Reading the interface of a minibinder designed against a DUF6314 protein

The starting design is a 91-residue minibinder modelled against a DUF6314 family protein from Rhodobacterales. All structures and binding outcomes here come from computation, not measurement.

Target: MTRTPEDFVGRWSLQRTIRDQLNGQHGALAGNATFTQVDATRLTYDETGTLTLENGVHLEATRQYLWTFSPDLVTVTFSDGGLFHQFVPSDHAIGTDHPCGGDFYKVRYDFTTWPRWTAVWTVTGPRKNYVSTSIYAPMPSPP

Starting binder: QPPESLGDSDPEKIKQVRNNLRKIAKNVEGASAEENDDGELVFTYNPEEDKFELKMSENGDMILQDLGPEVFVPLARFINKALDEDFEFKQ

Co-folded model of the target and the binder:
Amino acid sequence: MTRTPEDFVGRWSLQRTIRDQLNGQHGALAGNATFTQVDATRLTYDETGTLTLENGVHLEATRQYLWTFSPDLVTVTFSDGGLFHQFVPSDHAIGTDHPCGGDFYKVRYDFTTWPRWTAVWTVTGPRKNYVSTSIYAPMPSPP
Amino acid sequence: QPPESLGDSDPEKIKQVRNNLRKIAKNVEGASAEENDDGELVFTYNPEEDKFELKMSENGDMILQDLGPEVFVPLARFINKALDEDFEFKQ
Repeated sequence: MTRTPEDFVGRWSLQRTIRDQLNGQHGALAGNATFTQVDATRLTYDETGTLTLENGVHLEATRQYLWTFSPDLVTVTFSDGGLFHQFVPSDHAIGTDHPCGGDFYKVRYDFTTWPRWTAVWTVTGPRKNYVSTSIYAPMPSPP
Repeated sequence: QPPESLGDSDPEKIKQVRNNLRKIAKNVEGASAEENDDGELVFTYNPEEDKFELKMSENGDMILQDLGPEVFVPLARFINKALDEDFEFKQ
């Protein structure tokens, strides 16, 4: 099943865990993500939530991307326009590797349980070895 | 649940954390700290790899803008260093 811009538009609850295997630090974010349609092929992604560090520190965290849909391909860019990754929006999607300095960022999307879906980031490098798991579920609409 | 980012609103602890973030900014390549017109300390970390902006209000509330890709590791390190009462860079 190929996902379309219409599948994503709206508000999503977001639960994320971050497990740092190298330093033994963990984090969690609870919040929401909103896809807003800019035009027929482009959605803004806006995420906000409370990030909790292992020591109990809480902070508001925000993140923004642009998702551009072409036939059978999604291109994800950072807010400054830089390329982040691309993926085919089908049941299991492996994004293109994002090399950044000496680190590698790999994502795996799972849309098989739609409308609940996940994104798992694995980050490896000389000083990084961590996994970030994000679980998205649709937000209830007001009656 | 919005407890204060640093726990209690202890003005001395908030001042300590703000000062420690300024010290980190002076000693870490790619980091900077500036106070904006609203009195917030704006800590920016922008090496080529991990980009974020952390704003800390005078009340100690913190807002992270993650500019990507994933910034958790350096963020956690800087926050933990800033909370250390005896924090200093050895020279």

The binder's fourth strand pairs with the target strand around Glu60 and Thr62. In the following loop, binder Pro69 sits among the target's Phe78, Phe84, His98 and Tyr105, while the second helix lays Phe72 against target Ile18 and Leu53. Each variant is compared with the baseline, the best design so far.

Q: Do D66I and L67Y make the binder bind the target better?

A: Yes, predicted binding goes up, and this becomes the baseline. Binder Ile66 gives up aspartate's salt bridge to target Arg63 but still packs against it and pairs with Thr62. Isoleucine favors strands, which may steady this edge: neighboring Gln65 gains hydrogen bonds to target Thr62 and Gln64. Binder Tyr67, like the leucine, only grazes the target. The credit cannot be divided.

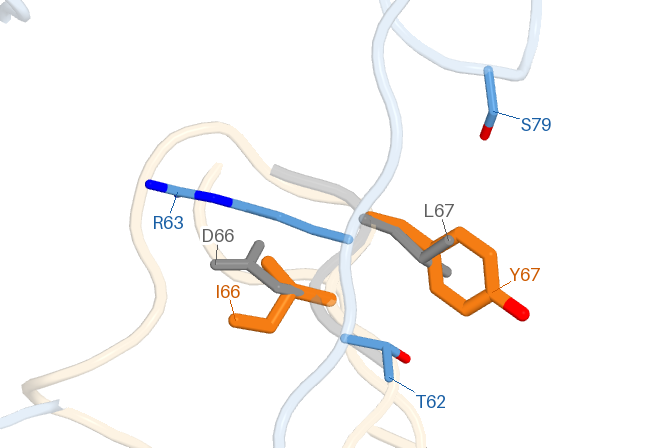
D66I and L67Y near target Thr62, Arg63 and Ser79, with old side chains gray, new ones orange and target residues blue. In every panel, a dashed line is a polar contact in that particular model; the description keeps to bonds found in a majority of the models.

Q: Does the L64Y, P69V variant lose affinity?

A: Yes, much predicted affinity is lost. In the binder's pairing strand, Tyr64 reaches target Leu51 but drops a hydrogen bond to Thr62. Binder Val69 loses proline's contact with target His98 and its backbone bond to Arg63. A bulky ring or a less rigid loop could be responsible.

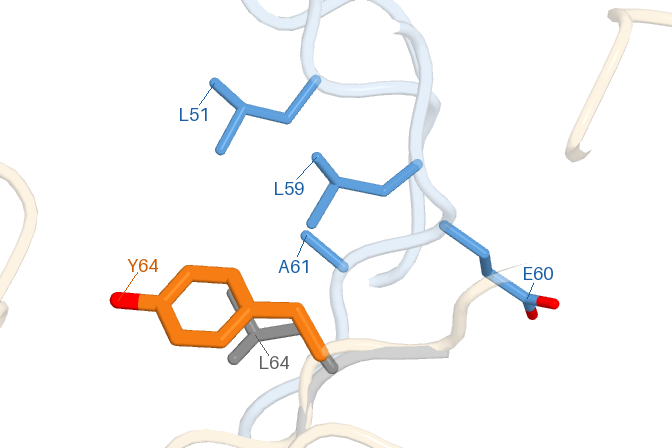
L64Y beside target Leu51, Leu59, Glu60 and Ala61.

Q: Is the L64V, Y67R, E70D variant a poorer binder than the baseline?

A: Yes, it is predicted to be poorer. Binder Val64 keeps leucine's contacts, and Arg67 remains peripheral. The shorter Asp70 loses the salt bridge to target Arg63 and the packing on Val123 and Tyr130, retaining Tyr105. That is the most visible loss, though not necessarily the cause.

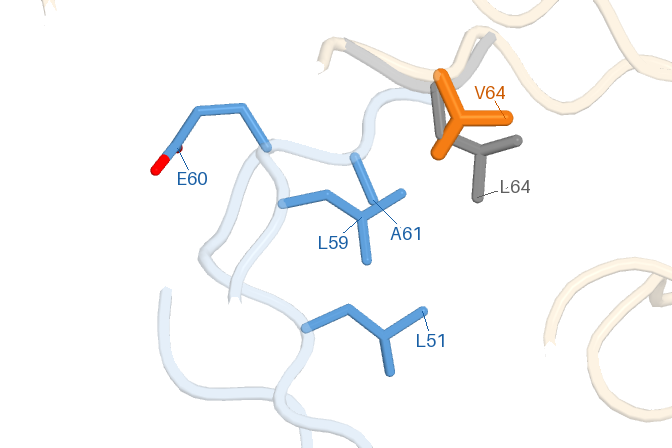
L64V beside target Leu51, Leu59, Glu60 and Ala61.

Q: Would S5D, Y67Q and I79Y be a gain or a loss for binding?

A: A large predicted loss. Near the binder's N-terminus, Asp5 abandons serine's hydrogen bond to target His58, and Gln67 makes no lasting contact. Helical Tyr79 extends from target Leu53 to Val57 and Leu59, so wider packing does not guarantee a better design.

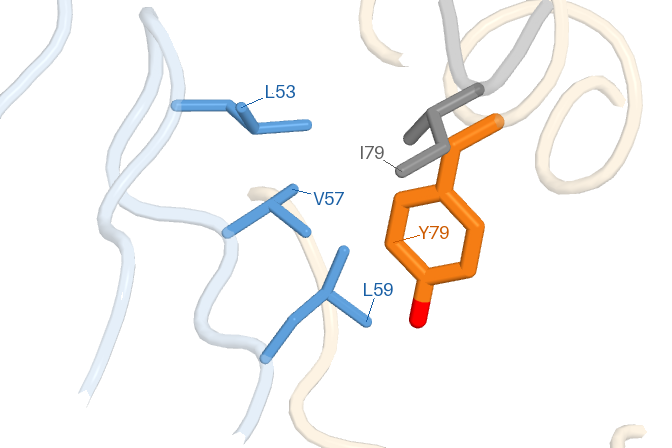
I79Y against target Leu53, Val57 and Leu59.

Q: Do S5G, D50F and N80L improve binding?

A: No, modelled binding is far worse. Binder Gly5 still bonds to target His58, but Phe50 trades a salt bridge with target Lys128 for packing on Cys100. Binder Leu80 cannot make asparagine's hydrogen bonds to target Gln25 and Asn55. These sites may prefer polar partners.

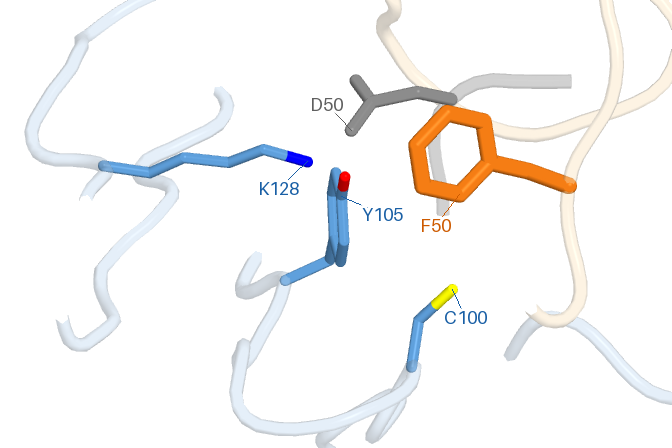
D50F near target Cys100, Tyr105 and Lys128, with the old binder overlaid on the new pose.

Q: Does the S5T, E49A, E70L variant lose affinity?

A: No, predicted affinity is about preserved. Binder Thr5 packs on target His58 instead of hydrogen bonding. In a binder loop, Ala49 keeps contact with target Cys100 and Tyr105 while removing a like charge near Asp103. Binder Leu70 loses the Arg63 salt bridge but lies against the target's Tyr105, Trp121 and Tyr130, so aromatic packing may compensate.

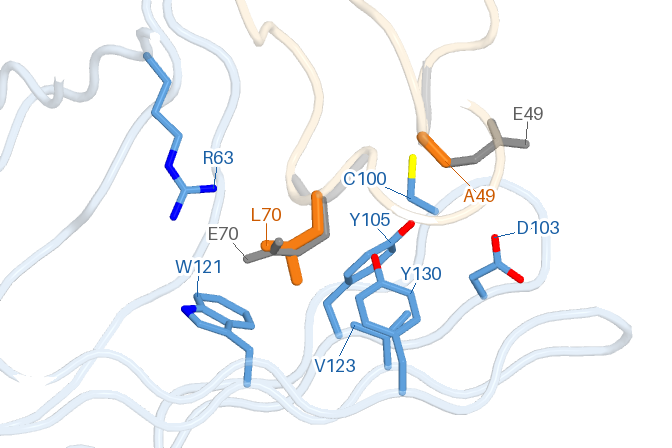
E70L and E49A among target Arg63, Cys100, Asp103, Tyr105, Trp121 and Tyr130.

Q: Is the S5N, L64I variant a poorer binder than the baseline?

A: No, it is predicted to be roughly equivalent. Binder Ile64, the same size as leucine, preserves the strand pairing and the packing on target Leu59 and Ala61. Binder Asn5 only brushes target His58, suggesting that serine's hydrogen bond is dispensable.

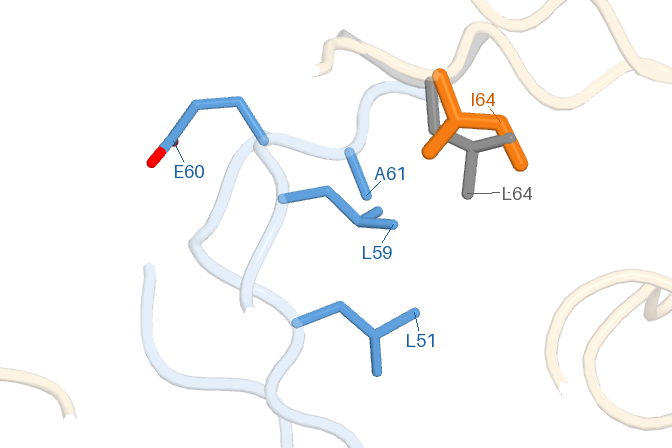
L64I beside target Leu51, Leu59, Glu60 and Ala61.

Q: Would P3E, Q65S and I66D be a gain or a loss?

A: A large computed loss. Binder position 3 stays out of steady contact. The short Ser65 loses glutamine's hydrogen bonds to target Thr62 and Gln64, while Asp66 loses the backbone pairing and does not recover its original salt bridge to target Arg63. This end of the strand seems to loosen.

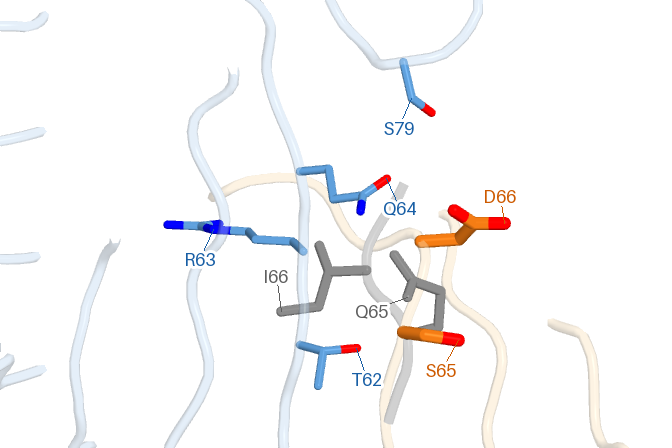
I66D and Q65S near target Thr62, Arg63, Gln64 and Ser79.

Q: Do E4S, E49Q and A76V improve binding?

A: No, predicted binding stays about the same. Binder Ser4 gains a backbone hydrogen bond to target His58, Gln49 removes the like charge near target Asp103, and helical Val76 packs on target Gln25 and Leu53. Binder Asn80 meanwhile loses its bond to Gln25, perhaps offsetting these additions.

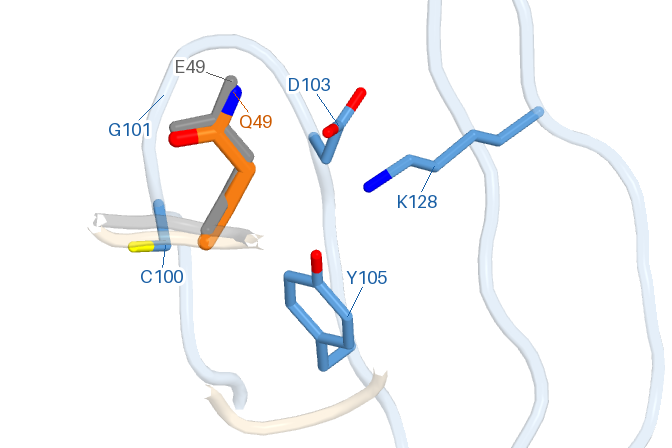
E49Q near target Cys100, Gly101, Asp103, Tyr105 and Lys128.

Q: Does the E49D, L64K variant lose affinity?

A: Yes, predicted affinity falls sharply, and the complex is too uncertain for its contacts to be read. Binder Asp49 retains a negative charge, while Lys64 puts a charge where leucine met target Leu59 and Ala61. That mismatch with a nonpolar patch is the likelier explanation.

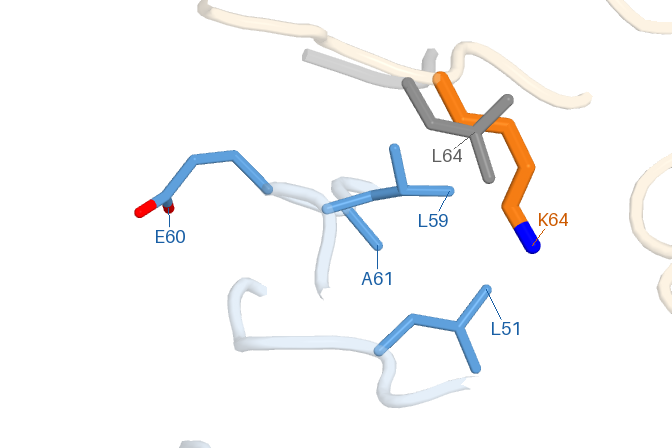
L64K with target Leu51, Leu59, Glu60 and Ala61.

Q: Is the Q65H, I66V variant a poorer binder than the baseline?

A: Yes, it is expected to be poorer. Binder His65 bonds to target Thr62 but no longer to Gln64, and the smaller Val66 keeps isoleucine's contacts. Binder Glu49 also loses its backbone bond to target Tyr105. These modest differences do not single out a cause.

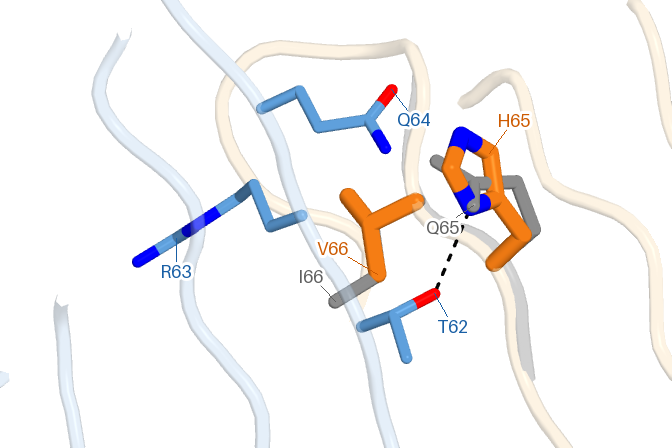
I66V and Q65H along target Thr62, Arg63 and Gln64.

Q: Would E4L and M62L be a gain or a loss?

A: Neither one, in the prediction. Binder Leu4 stays at the fringe, near target His58. In the pairing strand, Leu62 reproduces methionine's packing on target Leu59 and backbone bond to Glu60, as suits a similar nonpolar side chain.

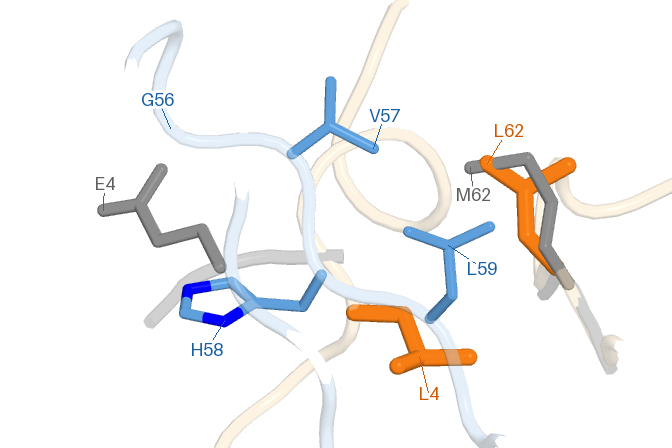
M62L and E4L near target Gly56, Val57, His58 and Leu59.

Q: Do P69W and F72L improve binding?

A: No, predicted binding is far worse. Binder Trp69 leaves target Phe78 and His98 and reaches toward Trp121, Val123 and Ser132, suggesting it is too large for proline's niche. Binder Leu72 keeps most of phenylalanine's contacts but loses target Asp20. Either change could contribute.

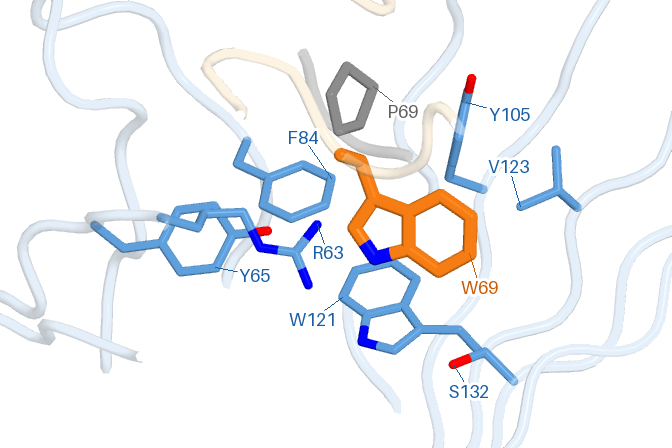
P69W among target Arg63, Phe84, Tyr105, Trp121, Val123 and Ser132.

Q: Does the Q65K, R77E variant lose affinity?

A: No, computed affinity is about preserved. Binder Lys65 loses the hydrogen bonds to target Thr62 and Gln64, while the charge reversal in the helix gives Glu77 a salt bridge to target Arg127. The effects may cancel, or both may be small.

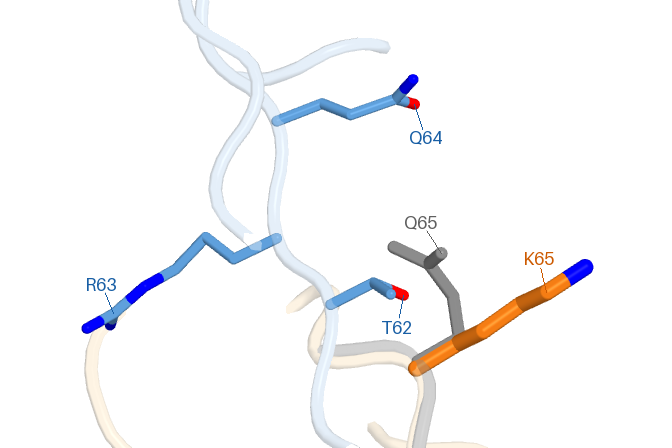
Q65K beside target Thr62, Arg63 and Gln64.

Q: Is the E4K, E34S, E70D variant a poorer binder than the baseline?

A: No, it is predicted to be better and becomes the baseline. Binder Asp70 exchanges the salt bridge to target Arg63 for a hydrogen bond to Tyr130. Binder Lys4 barely meets the target and Ser34 stays clear, yet Pro2 and Pro3 now pack on target Glu60 and Thr50. Removing a negative charge may help this tail settle. E70D also appeared in a poorer variant, so it cannot simply take the credit.

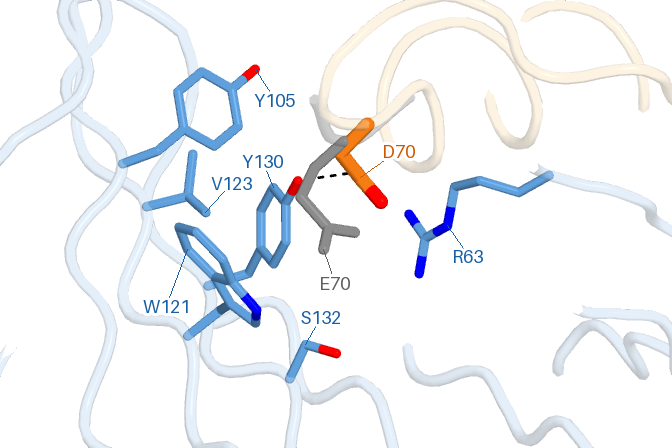
E70D among target Arg63, Tyr105, Trp121, Val123, Tyr130 and Ser132.

Q: Would M62F and L64M be a gain or a loss?

A: Neither one is predicted. Binder Phe62 adds target Val57 to its packing on Leu59, and flexible Met64 keeps leucine's contact with target Ala61. The strand pairing survives, so both nonpolar replacements appear to fit.

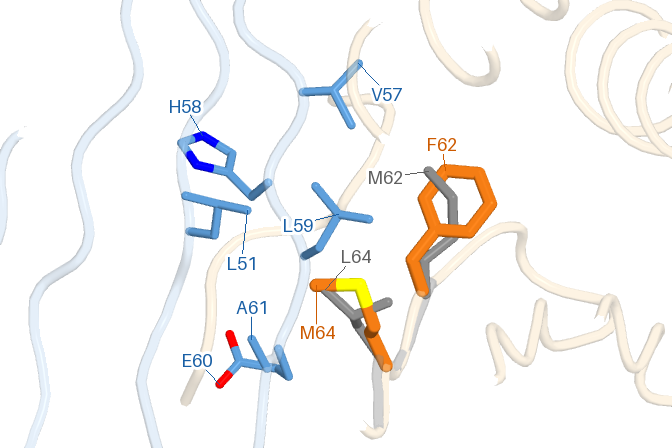
L64M and M62F along target Leu51, Val57, Leu59, Glu60 and Ala61.

Q: Do F72Y and A76M improve binding?

A: No, modelled binding stays about the same. Binder Tyr72 keeps target Ile18, hydrogen bonds to Arg16 and meets Leu51 and Tyr130, but leaves Gln25 through Gly27 and Leu53. Binder Met76 now packs on that leucine, possibly filling in.

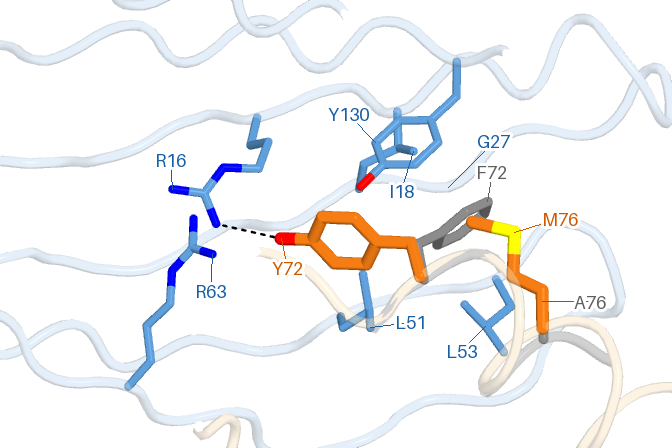
F72Y and A76M among target Arg16, Ile18, Gly27, Leu51, Leu53 and Tyr130.

The best design carries D66I, L67Y, E4K, E34S and E70D. It is predicted to bind far better than the start, with a confidently modelled interface.

Final binder: QPPKSLGDSDPEKIKQVRNNLRKIAKNVEGASASENDDGELVFTYNPEEDKFELKMSENGDMILQIYGPDVFVPLARFINKALDEDFEFKQ

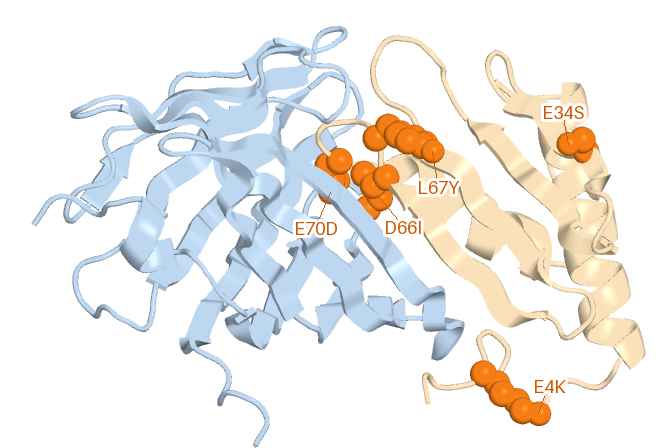
The final complex, target pale blue and binder pale orange, with side chains that differ from the start as orange spheres.

Because changes always came in groups, preferences at single positions are inferences. The predictions favor a binder strand paired with target Glu60 and Thr62, with a nonpolar residue at binder position 62, leucine, isoleucine or methionine at 64, and isoleucine at 66. They favor proline at 69 in the target's aromatic niche, an aromatic ring at 72 against target Ile18, and isoleucine at 79 against target Leu53. Polar partners seem to suit the edges: binder Asp50 for target Lys128, Gln65 for target Thr62 and Gln64, and Asn80 for target Gln25 and Asn55. Binder position 70 can meet target Tyr130 by hydrogen bonding or packing, and salt bridges to target Arg63 appear optional.

The predictions argue against charge or tyrosine at binder position 64, replacing Pro69, shrinking positions 65 and 66 together, and making 50 and 80 both hydrophobic.